Interviewer: A helical tryptophan stands out at this site on the DUF4166 domain-containing protein from Chitinimonas.

The target is: MPSLYQTALGPEFGQLVPLLQWFHTEVRTVWQGEATVRWSRNPLFRLLVLLARLPKEGEDIAVAVQLFVHDGKEIWQRRFADRPMVSRQYMDADGLCESMGLFSLLLSTEVHEGGLIQHSTQSRWLGISLPTFLALRVMAKEWSERGRMHFDVTIYWGRWELIRYTGWLQPIYSRWLPSNSDSEIYAA

The starting 66-residue minibinder is: SLEERAKKIVKELGGKIIELEEYSHSPNSKSVRVRAIIDDEEYAFLFYEEDGEFYANMAIIMKEED

How do they meet?

Designer: The binder's sheet covers that tryptophan, target W22, and nearby P18, L19 and E26, while a loop reaches target R28. Every structure and binding outcome here is computed, not measured.

Interviewer: Gain, loss or no change from binder substitutions Y23I+A44S?

Designer: A predicted gain, making this mutant the current lead. On strand 3, serine keeps alanine's packing against target W22 and E26 and hydrogen-bonds to both. That hydroxyl may explain the gain, though I23, grazing target Q21, could contribute.

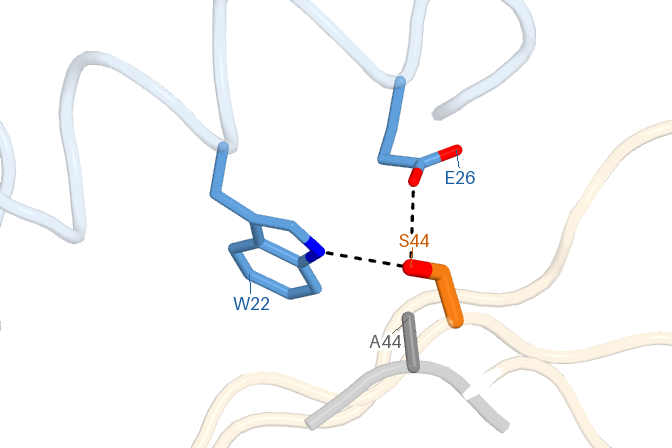
A44S beside target W22 and E26, with the old side chain gray, the new orange and target residues blue. Dashes in these pictures mark polar contacts in a single prediction; the description keeps to bonds found in a majority of the models.

Interviewer: If the lead acquires K8R+M58L, which way does binding move?

Designer: Downward, the prediction says. On strand 4, leucine keeps methionine's packing and backbone hydrogen bond with target Y173. Helix position 8 loses only a faint touch on target D182, so the contacts leave this unexplained.

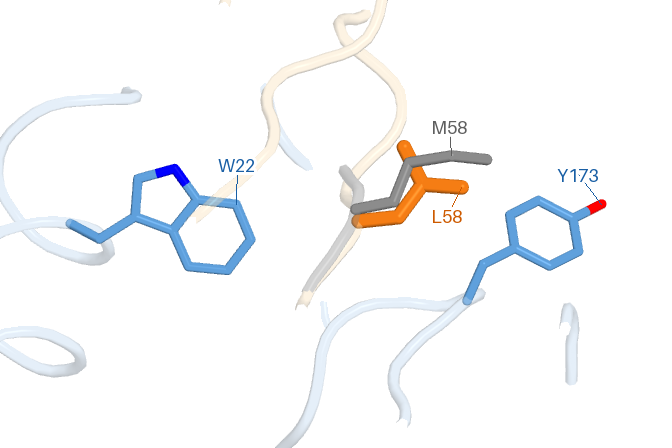
M58L with target W22 and Y173.

Interviewer: What is the net effect of H25K+L46A?

Designer: A net loss in modelled binding, with a shifted pose. On strand 1, lysine gives up histidine's contacts with target P18 and Q21. On strand 3, alanine reaches only target W22, where leucine also covers P18 and L19. Either loss could be responsible.

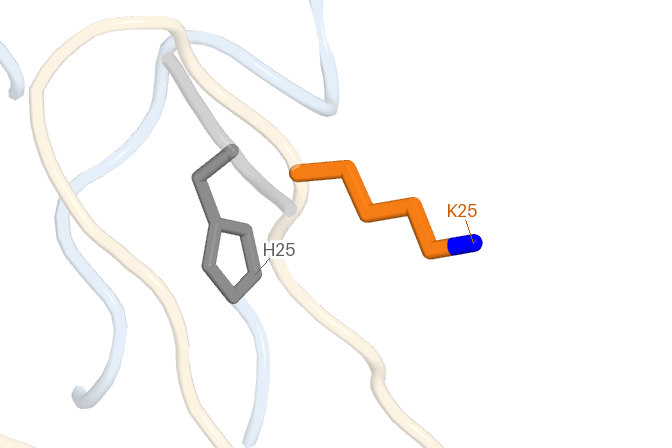
H25K, with the old binder laid onto the new pose.

Interviewer: How does A59H+K63N affect the favourability of binding?

Designer: It is predicted to fall sharply. On strand 4, alanine rests against target W22. Histidine adds target T29, W31, P171 and a hydrogen bond to V30's backbone, but may crowd the site. Loop position 63 also loses a slight contact with target R28.

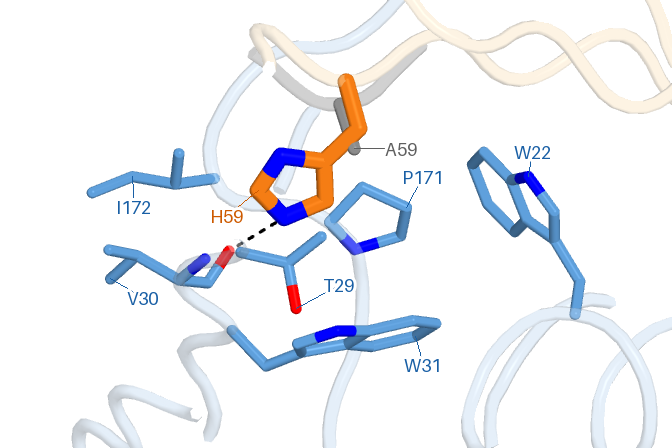
A59H among target W22, T29, V30, W31 and P171.

Interviewer: Does R35Y+F54Y make the binder less sticky?

Designer: No, about equally sticky in the model, so the lead stays. Position 35 on strand 2 loses its salt bridge to target E26, and 54 on strand 4 leaves target L177. Both contacts look dispensable, unless new ones elsewhere compensate.

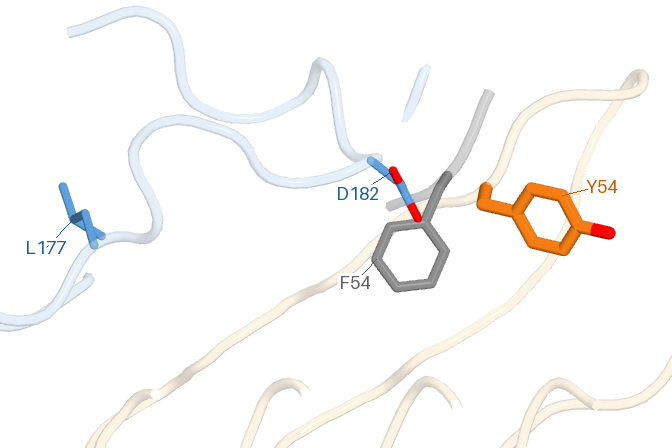
F54Y with target L177 and D182.

Interviewer: Gain, loss or no change from K8E+Y48L?

Designer: A predicted loss. On strand 3, leucine still meets target P18, but binder L46 loses that proline and binder H25 loses target Q21. Tyrosine may support its neighbours, although both mutants replacing binder K8 fare worse, so I cannot separate the causes.

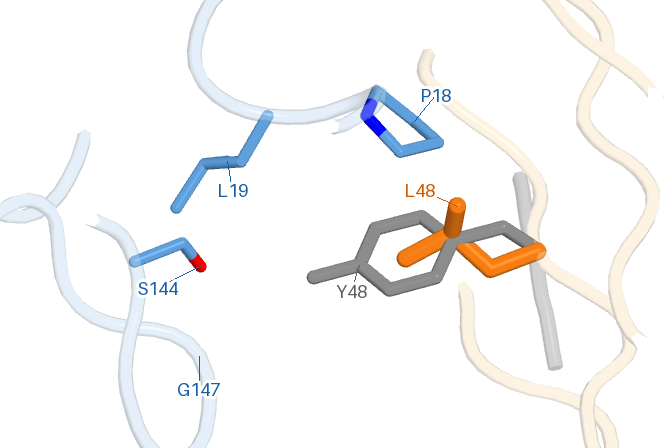
Y48L with target P18, L19, S144 and G147.

Interviewer: Suppose the lead takes N57H+M62L. Where does binding go?

Designer: Upward in the prediction, and this becomes the current lead. On strand 4, histidine keeps asparagine's contact with target W22 and hydrogen bond to S174, adding L19 and G147. Loop leucine preserves most of methionine's contacts. The ring plausibly fills space better, but neither substitution is isolated.

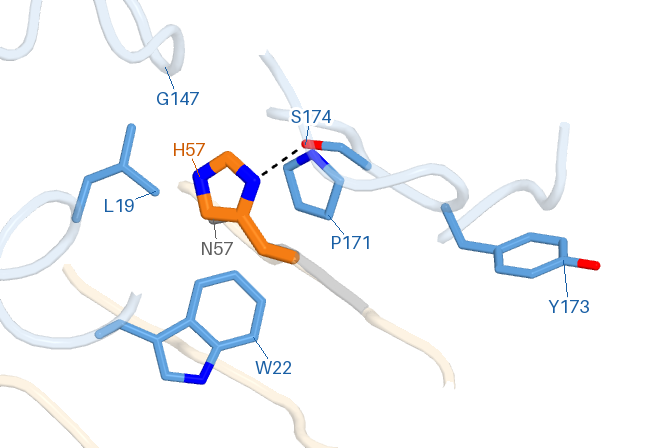
N57H among target L19, W22, G147 and S174.

Interviewer: What is the net result of S44Y+L62Q?

Designer: A computed loss, and the pose moves. Tyrosine hydrogen-bonds to target E26 but no longer W22. Glutamine only skims target R28, V30 and Q66, losing the backbone bonds to R28. Bulk at 44 or polarity at 62 could be the cause.

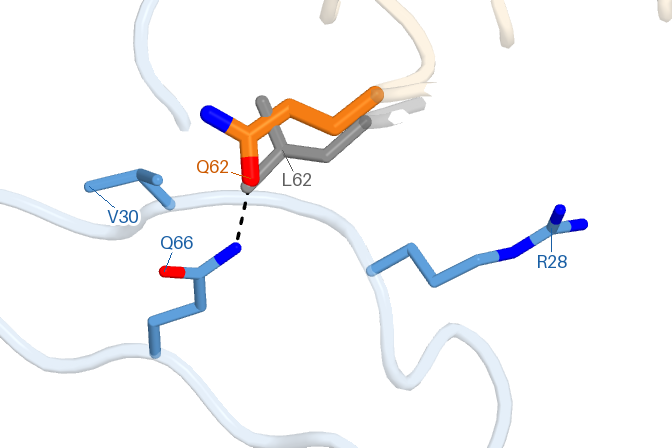
L62Q with target R28, V30 and Q66.

Interviewer: How does favourability respond to Y43F+E50D?

Designer: It is essentially unaffected in the model. Both sit on strand 3: phenylalanine settles against target Y173, which tyrosine only brushes, while the shorter aspartate loses a marginal contact with target S144. Neither is kept.

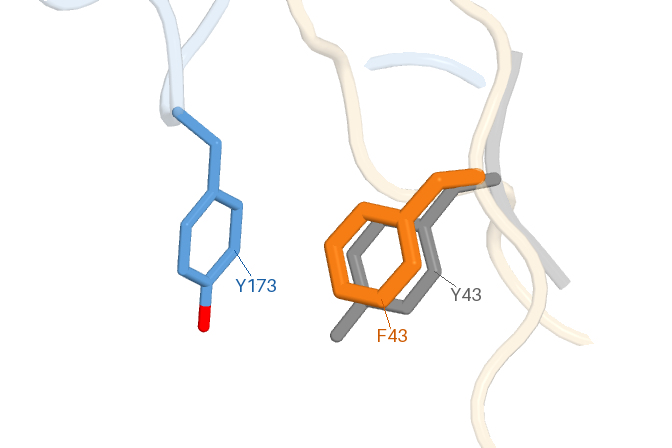
Y43F beside target Y173.

Interviewer: Is the binder less sticky with Y43F+I60L?

Designer: No, predicted stickiness is similar, and the lead stands. On strand 4, position 60 trades light contact with target R28 and T29 for packing against Y173, alongside binder F43. More hydrophobic contact there apparently adds little.

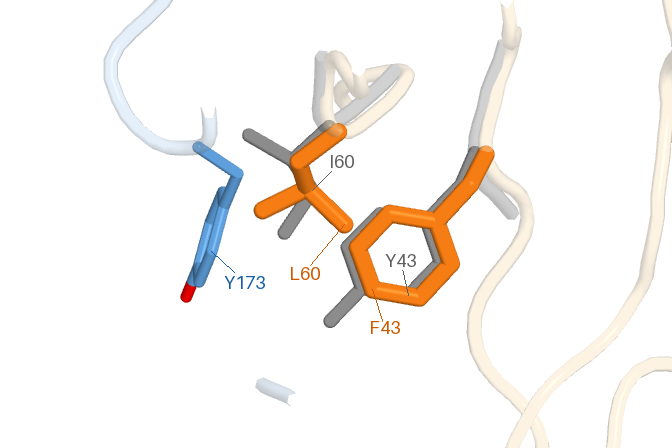
Y43F+I60L beside target Y173.

Interviewer: Gain, loss or no change from S31G+F54L?

Designer: No predicted change, so neither carries forward. Glycine on strand 2 loosens contact with target P18. Leucine exchanges glancing contacts around target L177 for packing on I185 and a backbone bond to Y186. These changes may cancel.

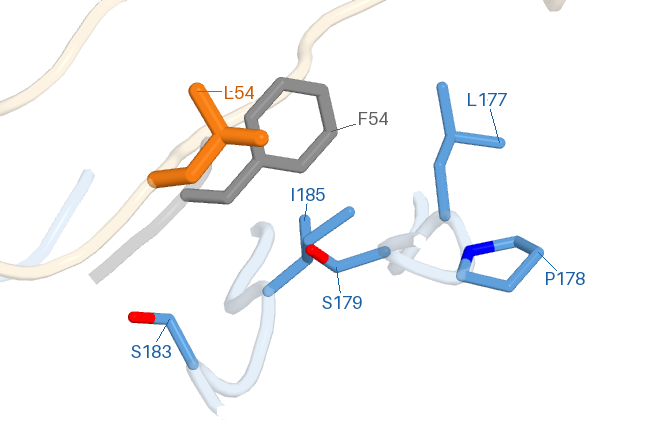
F54L with target L177, P178, S179 and I185.

Interviewer: If the lead gets L46E+G52S, which way does binding head?

Designer: Steeply downward, by prediction. Glutamate keeps target W22 but loses P18 and L19, while loop serine merely grazes target P178. A charge on this hydrophobic patch is probably costly, and the alanine mutant at 46 loses the same packing.

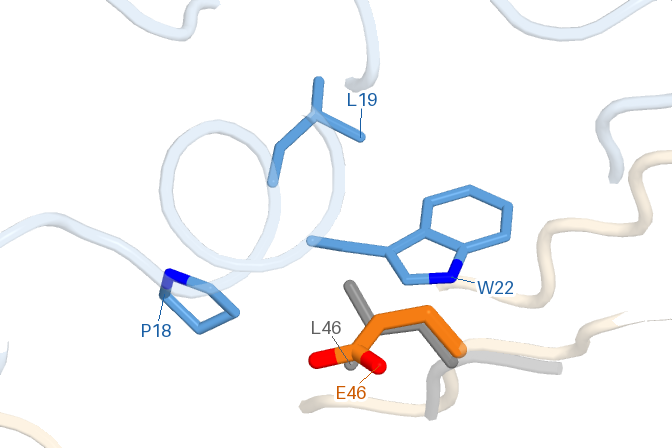
L46E with target P18, L19 and W22.

Interviewer: What is the net effect of S24Q+S29L?

Designer: A net gain in predicted binding, giving a new current lead. On strand 2, leucine lies against target P18, which serine hardly reaches. Covering the proline's nonpolar ring is the likelier explanation, since position 24 has no stable contact before or after, but the substitutions come together.

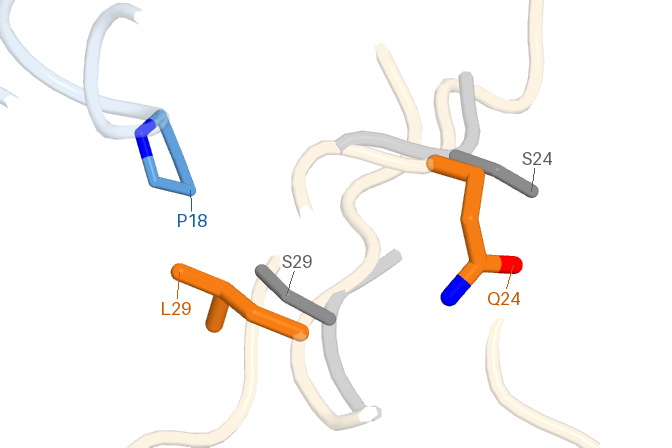
S24Q+S29L with target P18.

Interviewer: What happens to favourability with E53D+E64S?

Designer: It stays about level in the model, and the lead is unchanged. Aspartate on strand 4 picks up target W176, while loop serine gives up the salt bridge to target R28. That bridge may be minor, or its loss offset.

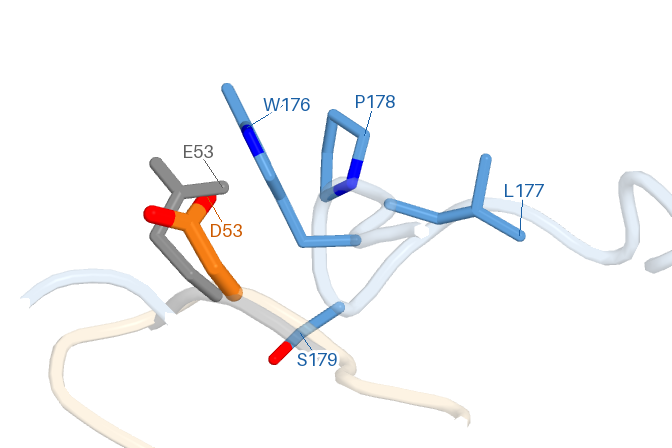
E53D with target W176, L177, P178 and S179.

Interviewer: Does R33T+Y55I leave the binder less sticky?

Designer: Yes, it is expected to be less sticky. On strand 2, threonine loses arginine's salt bridge to target E26 and most contact with W22. On strand 4, isoleucine leaves target R146 and G147 for W176. Either shorter side chain may lack the necessary reach.

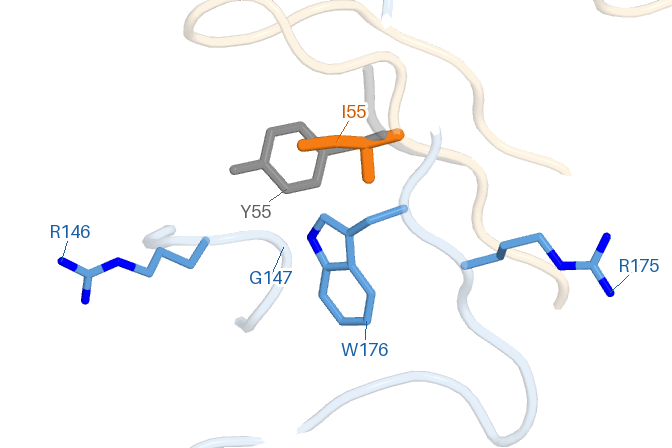
Y55I with target R146, G147, R175 and W176.

Interviewer: Which design is best overall?

Designer: The one carrying Y23I+S24Q+S29L+A44S+N57H+M62L. It is predicted to bind far better than the start, with a confidently modelled interface.

Its sequence is: SLEERAKKIVKELGGKIIELEEIQHSPNLKSVRVRAIIDDEEYSFLFYEEDGEFYAHMAIILKEED

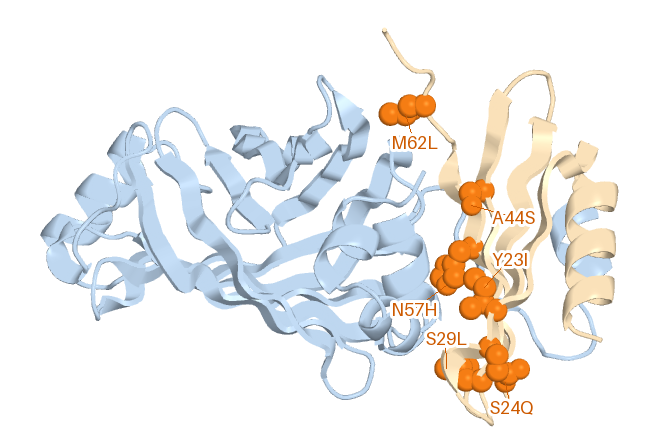
The final complex, target pale blue and binder pale orange, with side chains that differ from the start as orange spheres.

Interviewer: What does this target want from a binder?

Designer: The predictions favor hydrophobic cover over target P18, L19 and W22, supplied by binder L46, with L29 and Y48 on the proline. Around target W22, they favor a small hydrogen-bonding side chain at binder 44, histidine at 57 and alanine at 59. Further out, they favor binder H25 against target Q21, binder R33 paired with target E26, binder Y55 against target R146 and G147, and a nonpolar residue at 62 whose backbone bonds to target R28.

Because the substitutions come in pairs, these preferences are inferences. They argue against charge or truncation at binder 46, bulk at 44 or 59, a polar side chain at 62, and shortening 33 and 55 together.